The target was the transcriptional activator RamA of Klebsiella pneumoniae.

Target sequence: MTISAQVIDTIVEWIDDNLHQPLRIDDIARHAGYSKWHLQRLFLQYKGESLGRYIRERKLLLAARDLRDTDQRVYDICLKYGFDSQQTFTRVFTRTFNQPPGAYRKENHSRAH

Starting nanobody, numbered sequentially along the chain: EVQLVESGGGLVQPGGSLRLSCAASGFGFRYYLMGWFRQAPGQEREFVALIKGVSGRTDYSDSARGRFTISRDNAKNTVYLQMNSLKPEDTGVYFCAASVSLEGRRVEEYDYWGQGTQVTVSS

Predicted complex (target, then binder):
């Protein structure tokens, strides 16, 4: 594994630790000691997807878990993960999971707690 | 929904080896932290090994370190546990688990669980 690949893996872990708050690419790049453009290029090269897509997809998975495991309102889940609006959240969620958040909850809601 | 199915368990003599597999279904496998836990009769589930999603970093319990190796194949949506130098105290039901979280040493940190596969180490 190259040094650059190891650095990107470390950045992934740092991102994962910070998904509960807004993450600007400038802040991630500053944390990593790279320019914004260099970070995004390396991330795409080593992980095969854009950094922005990675962050969004991770937040969607966490939101889906909250829909399954909690009774939190869809609006509150949207705010929790920093989506710009409930309309935007619903659109990207539906594209990813092939159903809107409310329907996803109805079909998947867990009684495991 | 994520479903996890373990396989590869069986009866083996002390010093032997087994390779466990866990096939995952559902969206986003490459993003999940995957773990193996085990449970002996009368005991709580205990952590064995984990492997993080995109970073691929691993961690092991003290009893597993040096003997067991966790790996994953994201193209096949499968996680593996290679168990070498098996001991009778390794006997138990082995569970595959998946988490969208960043930590995975504790049972409560995992969101999805398999049904388990039995591993028995005895002469």
């Amino acid at each position: 594994m190259t040094i650059s690949a190891q650095v990107i893996d470390t950045i992934v872990e740092w991102i994962d630790d910070n998904l509960h708050q807004p993450l600007r690419i400038d802040d991630i790049a500053r944390h990593a000691g790279y320019s914004k453009w260099h970070l995004q290029r390396l991330f795409l090269q080593y992980k095969g997807e854009s950094l922005g897509r990675y962050i969004r997809e991770r937040k969607l998975l966490l939101a889906a878990r909250d829909l399954r495991d909690t009774d939190q309102r869809v609006y509150d889940i949207c705010l929790k993960y920093g989506f710009d609006s409930q309309q935007t959240f619903t659109r990207v969620f539906t594209r990813t999971f092939n159903q809107p958040p409310g329907a996803y909850r109805k079909e998947n809601h867990s009684r495991a707690h | 929904e994520v479903q996890l199915v373990e396989s590869g368990g069986g009866l083996v003599q002390p010093g032997g080896s087994l390779r466990l597999s866990c096939a995952a279904s559902g969206f986003g496998f490459r993003y999940y932290l995957m773990g193996w836990f085990r449970q002996a009769p009368g005991q709580e589930r205990e952590f064995v090994a984990l492997i993080k999603g995109v970073s691929g970093r691993t961690d092991y319990s003290d009893s597993a370190r040096g003997r067991f190796t966790i790996s994953r194949d994201n193209a096949k949506n499968t996680v593996y546990l290679q168990m070498n130098s098996l001991k009778p105290e390794d006997t138990g039901v082995y569970f595959c688990a998946a988490s969208v979280s960043l930590e995975g040493r504790r049972v409560e940190e995992y969101d999805y669980w398999g049904q388990g596969t039995q591993v028995t180490v005895s002469s």

All structures and binding outcomes here were predicted by computation, and none came from an assay.

## Mutant 1: L102Q

L102Q replaced a leucine in the binder's CDR3 loop that lay against target D16 and D17. Predicted binding improved on the starting design, and this mutant became the working design. Q102 stayed against D16, and its polar amide probably suited that acidic surface better than a hydrocarbon side chain did.

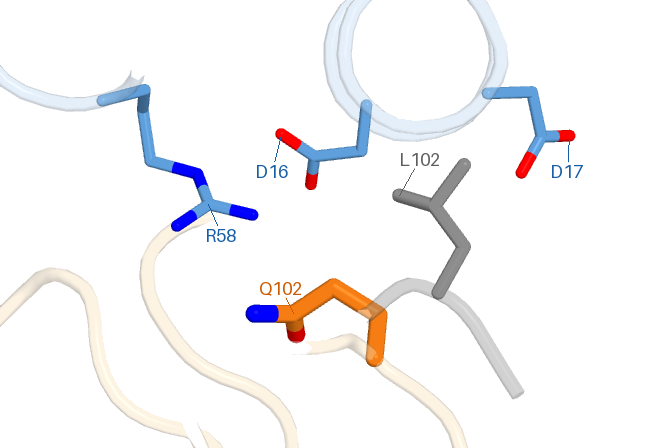
L102Q beside target D16, D17 and R58, with the old side chain gray, the new one orange and target residues blue. In every panel, a dashed line is a polar contact in that particular model; some don't hold up in repeat predictions, and the text doesn't count them.

## Mutant 2: R30E

R30E reversed the charge of a CDR1 arginine that formed a salt bridge with target E49. The swap left the binder's modelled hold looser than that of the working design. E30 found no lasting partner on the target, and binder R57 no longer rested on target E13. Losing the E49 pairing was the likely cost, despite a new bridge from binder E1 to target R68.

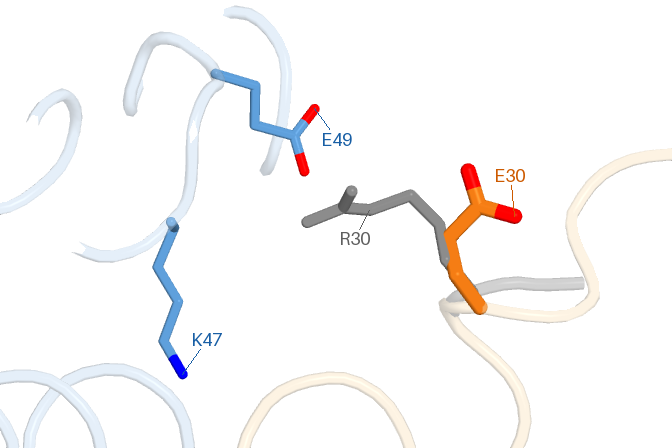
R30E with target K47 and E49.

## Mutant 3: V100L

V100L lengthened a CDR3 valine that sat against target L61, L62 and R65 and hydrogen-bonded through its backbone to R58. The variant probably lost predicted affinity. L100 kept all those contacts, so they offered no clear explanation, although some interactions shifted in the other loops.

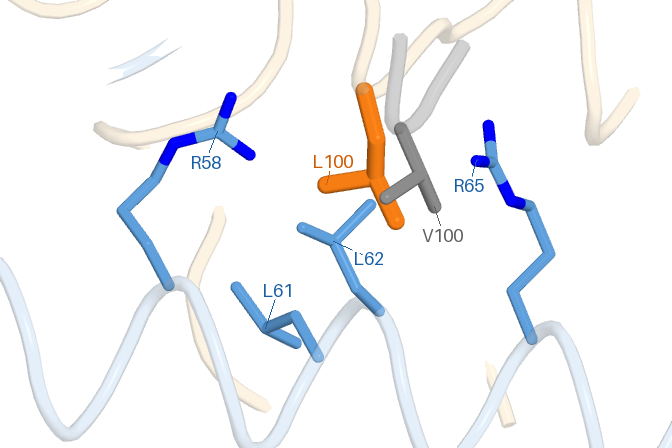
V100L among target R58, L61, L62 and R65.

## Mutant 4: V100W

V100W put a bulky indole in place of the same valine, beside target L61, L62 and R65. Under this swap, the interface was predicted to become weaker. W100 reached target A64 but left L62, while binder D111 lost its salt bridge with target R65 and its backbone hydrogen bond to R68. The ring may have disturbed the seating of CDR3.

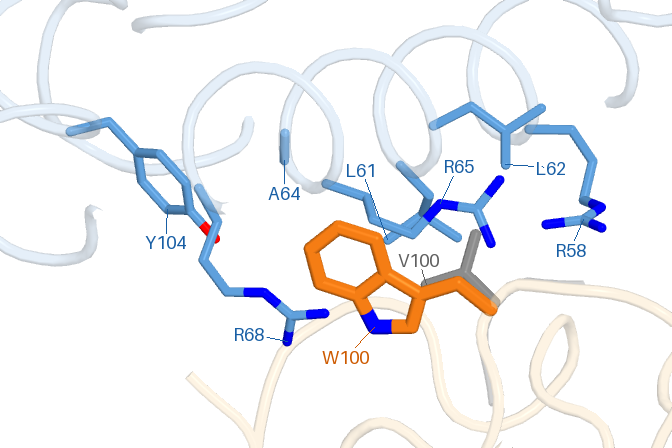
V100W with target residues including L61, L62, A64, R65 and R68.

## Mutant 5: K52R and V100I

K52R changed the CDR2 lysine that paired with target E13, and V100I enlarged the valine touching target L61, L62 and R65. The computed verdict on binding was about steady, and neither swap was kept. R52 touched E13 without a salt bridge, while I100 reproduced the valine's contacts. Isoleucine's similar branching may have helped preserve the fit, but this pair alone could not separate the two effects.

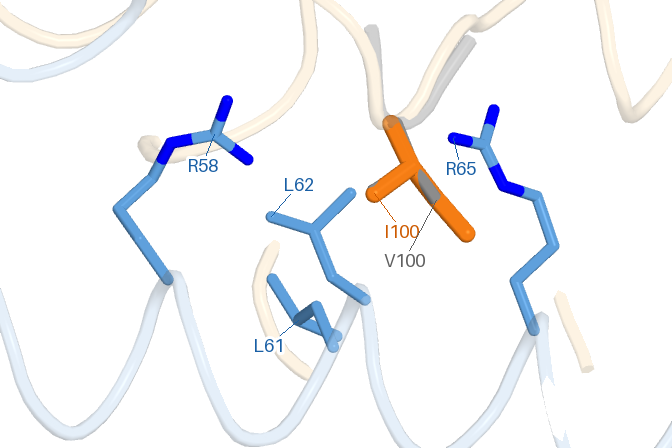
V100I among target R58, L61, L62 and R65.

## Mutant 6: D111L

D111L replaced a CDR3 aspartate that formed a salt bridge with target R65 and a backbone hydrogen bond to R68, close to the like-charged D69. The variant's affinity was estimated to be far lower than that of the working design. Its placement on the target was too uncertain to assign contacts. The attraction to R65 plausibly mattered more than any repulsion from D69.

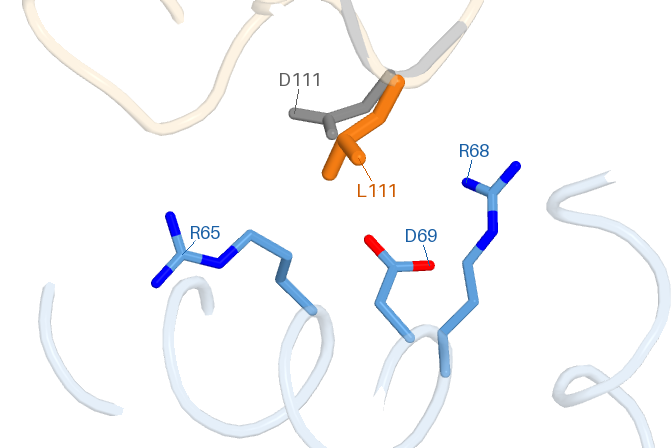
D111L with target R65, R68 and D69.

## Mutant 7: V100Y

V100Y introduced a phenol ring where the binder's valine met target L61, L62 and R65. Predicted binding regressed from the working design. Y100 kept the backbone bond to target R58 but lost L61, and binder D111 lost its hydrogen bond to target R68. As with tryptophan, an aromatic ring seemed to fit this helical surface less well than a compact branched side chain.

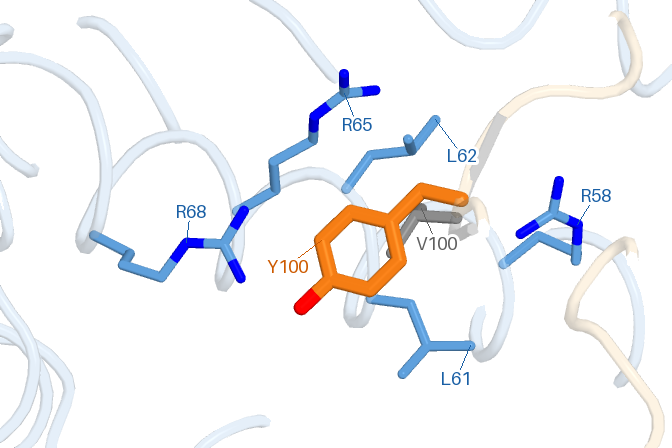
V100Y beside target R58, L61, L62, R65 and R68.

## Mutant 8: V54R

V54R placed a long, positive side chain in CDR2, where valine touched target V12, K47 and Y54 and made a backbone hydrogen bond to K47. It probably left the modelled hold looser. R54 retained those contacts, adding a salt bridge with target E49 and a hydrogen bond to the K47 backbone. These gains did not explain the outcome, though elsewhere binder V100 lost contact with target L61.

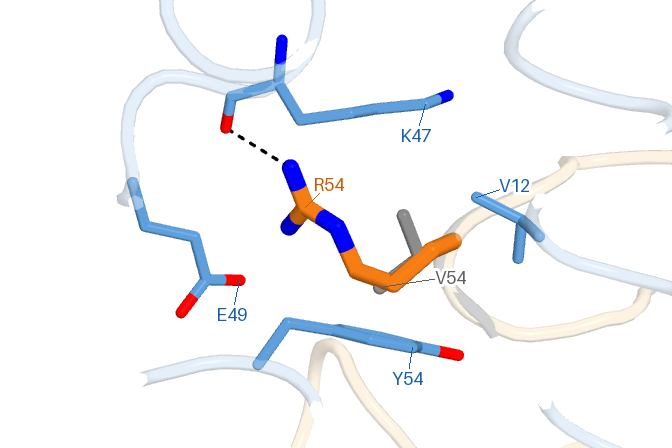
V54R with target V12, K47, E49 and Y54.

## Mutant 9: K52R

K52R, this time alone, replaced the binder lysine bridged to target E13. The variant roughly kept its predicted affinity and was not carried forward. R52 again touched E13 without the bridge, while binder R57 gained contacts with target Q6 and T10, and binder S101 hydrogen-bonded to target R65. Those additions may have offset the loss.

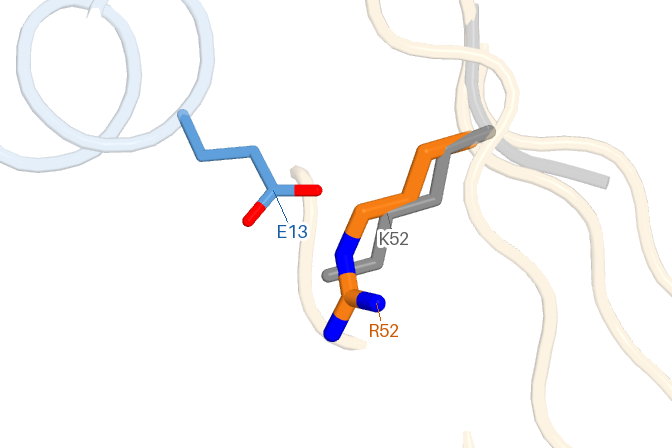
K52R beside target E13.

## Mutant 10: Y31R

Y31R replaced a CDR1 tyrosine that hydrogen-bonded to target E49 and nestled among E49, Y54, E57, R58 and L61. Under this swap, the computed interface became weaker. R31 formed salt bridges with E49 and E57, but binder R30 lost its own bridge to E49. The two arginines may have competed for that partner, and a flexible chain probably filled the site less well than the ring.

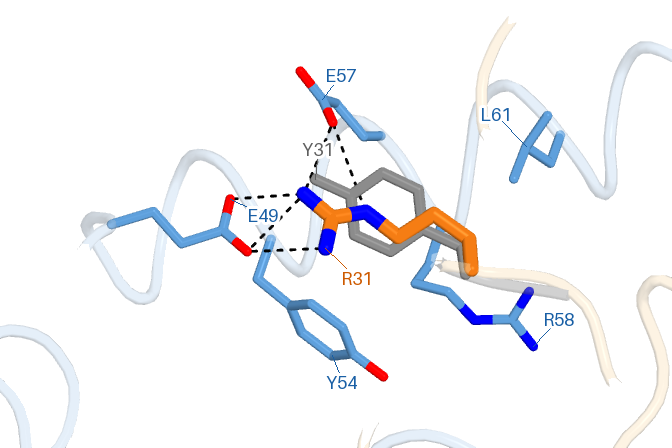
Y31R among target E49, Y54, E57, R58 and L61.

## Mutant 11: K52N and V100D

K52N removed the binder charge paired with target E13, and V100D introduced an acid where valine met target L61, L62 and R65. The predicted verdict was greatly worsened binding. No reliable bound arrangement emerged. Burying a carboxylate against leucines and losing the E13 bridge were both plausible costs, but neither swap was tested alone.

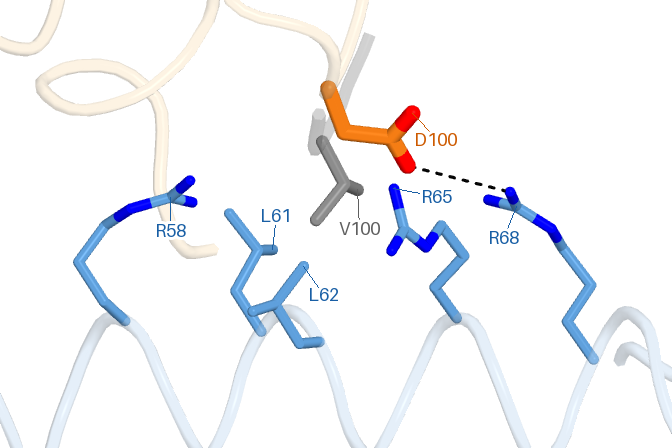
V100D with target R58, L61, L62, R65 and R68.

## Mutant 12: F27P

F27P replaced a CDR1 phenylalanine lying against target E57, L61, T96 and F97. Affinity was estimated to be close to that of the working design, which stayed unchanged. P27 touched only T96 and F97, binder Y31 lost target Y54 and R58, and binder K52 lost its salt bridge. New contacts, including binder Y31 with target R53, may have compensated, and the phenyl ring appeared dispensable.

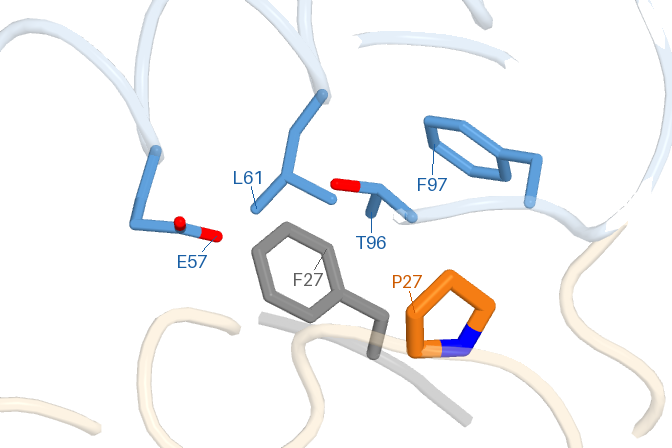
F27P beside target E57, L61, T96 and F97.

## Mutant 13: S101E

S101E added a negative charge in CDR3, where serine only grazed target R65. Predicted binding improved slightly, and the swap joined L102Q in the working design. E101 lay along R65, formed a salt bridge with it and hydrogen-bonded to target H20. Glutamate's reach and charge probably let it engage partners that serine could not use as well.

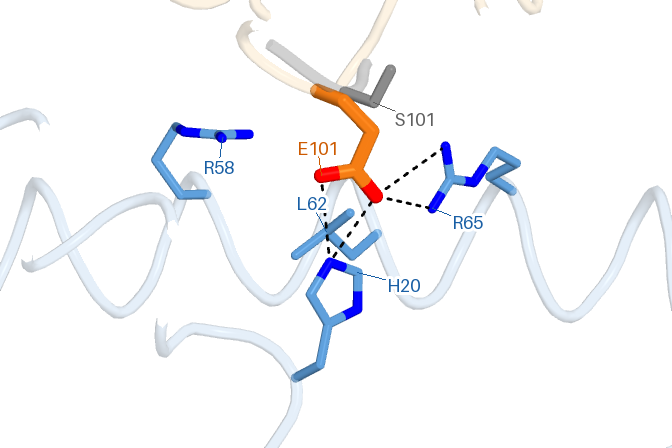
S101E with target H20, R58, L62 and R65.

## Mutant 14: F27Q and V54G

F27Q put an amide in place of the binder ring touching target E57, L61, T96 and F97, while V54G removed the side chain resting on target K47 and Y54. Together they left the modelled hold tighter, and both entered the working design. Q27 kept T96 and F97, G54 kept the backbone bond to K47, and binder R57 gained contacts with target Q6 and D9. Glycine may have let CDR2 settle differently, but the gain could not be assigned to either swap.

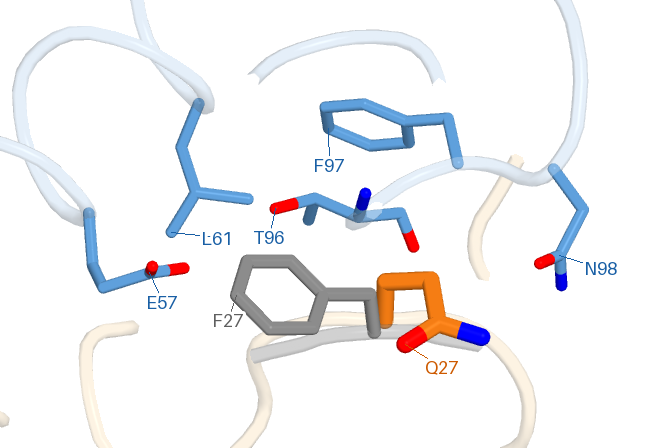
F27Q beside target E57, L61, T96, F97 and N98.

## Mutant 15: Y31K

Y31K substituted lysine for the binder tyrosine that hydrogen-bonded to target E49 and also touched Y54, E57, R58 and L61. The variant lost a great deal of predicted affinity. K31 bridged to E49 and E57, but binder R30 lost its E49 bridge, and binder Q27 and E101 lost target F97 and H20, respectively. As with arginine, new charge pairs apparently could not replace the tyrosine's fit.

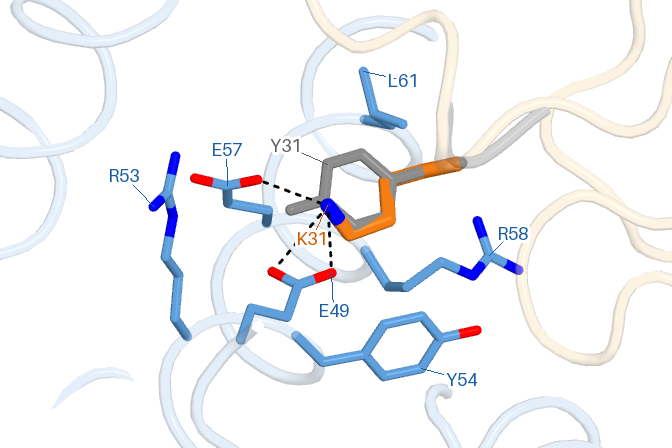
Y31K among target E49, R53, Y54, E57, R58 and L61.

## Mutant 16: Q102Y

Q102Y exchanged the binder glutamine lying against target D16 and R58 for an aromatic residue. Under this swap, the interface was predicted to become far weaker. Y102 touched the same residues, so local contacts did not explain the drop. Farther away, binder Q27 lost target F97, and binder R57 lost target Q6 and D9, suggesting that the ring shifted the binder's seating.

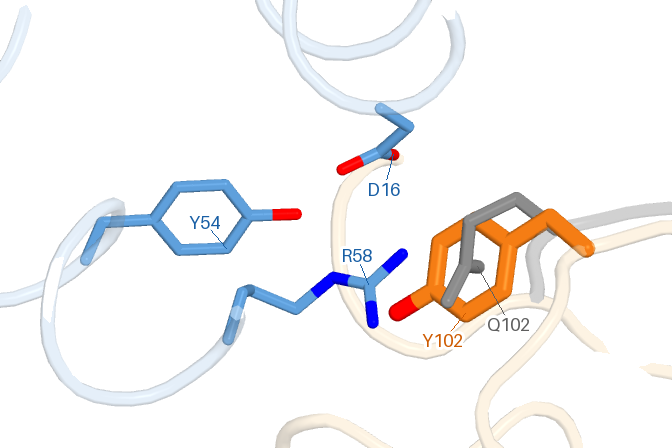
Q102Y with target D16, Y54 and R58.

## Mutant 17: S55F

S55F replaced a CDR2 serine that touched target D9 and hydrogen-bonded to E13. The computed verdict was slightly worsened binding. F55 instead lay against target V12, F43, K47 and Y54, while binder K52 lost its E13 bridge and binder G54 its bond to K47. The new hydrophobic contacts probably fell just short of repaying the lost polar ones.

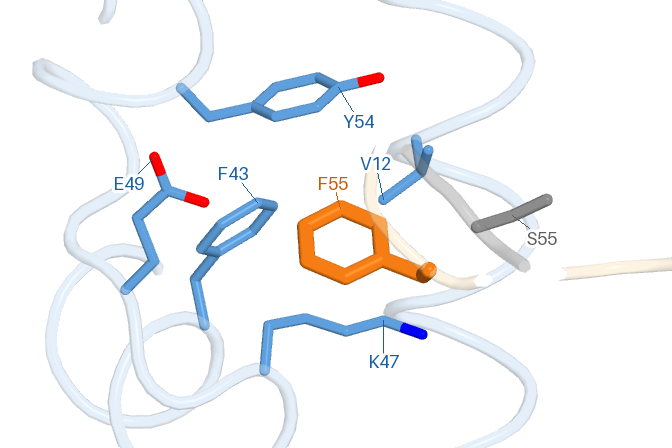
S55F with target V12, F43, K47, E49 and Y54, the old binder overlaid on the new pose.

## The resulting design and the target's preferences

The best design overall carried F27Q, V54G, S101E and L102Q. It was predicted to bind far better than the starting nanobody, and its interface was modelled with confidence.

Final sequence: EVQLVESGGGLVQPGGSLRLSCAASGQGFRYYLMGWFRQAPGQEREFVALIKGGSGRTDYSDSARGRFTISRDNAKNTVYLQMNSLKPEDTGVYFCAASVEQEGRRVEEYDYWGQGTQVTVSS

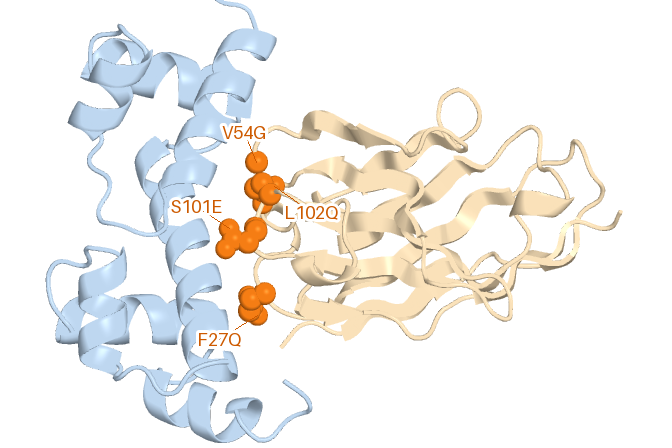
The final complex, with the target pale blue, the binder pale orange and side chains that differ from the start as orange spheres.

The predictions favored a binder that combined close fit at positions 31 and 100 with matched charges around them. In CDR1, this meant tyrosine at 31, set among target E49, Y54, E57, R58 and L61, and arginine at 30 to pair with E49. Position 27 did not need an aromatic ring. In CDR2, basic residues at 52 and 57 and a small polar serine at 55 suited the acidic target patch around D9 and E13. Glycine at 54 was favored in combination with glutamine at 27.

In CDR3, the predictions favored a compact, beta-branched hydrophobic residue at 100 against target L61 and L62, acids at 101 and 111 to engage target R65, and glutamine at 102 beside target D16. They disfavored aromatic rings at binder positions 100 and 102, and mildly at 55, as well as an acid at 30, a positive charge at 31 and leucine at 111. Added salt bridges did not improve predicted binding when they came at the cost of the Y31 ring and its neighbor's pairing with target E49.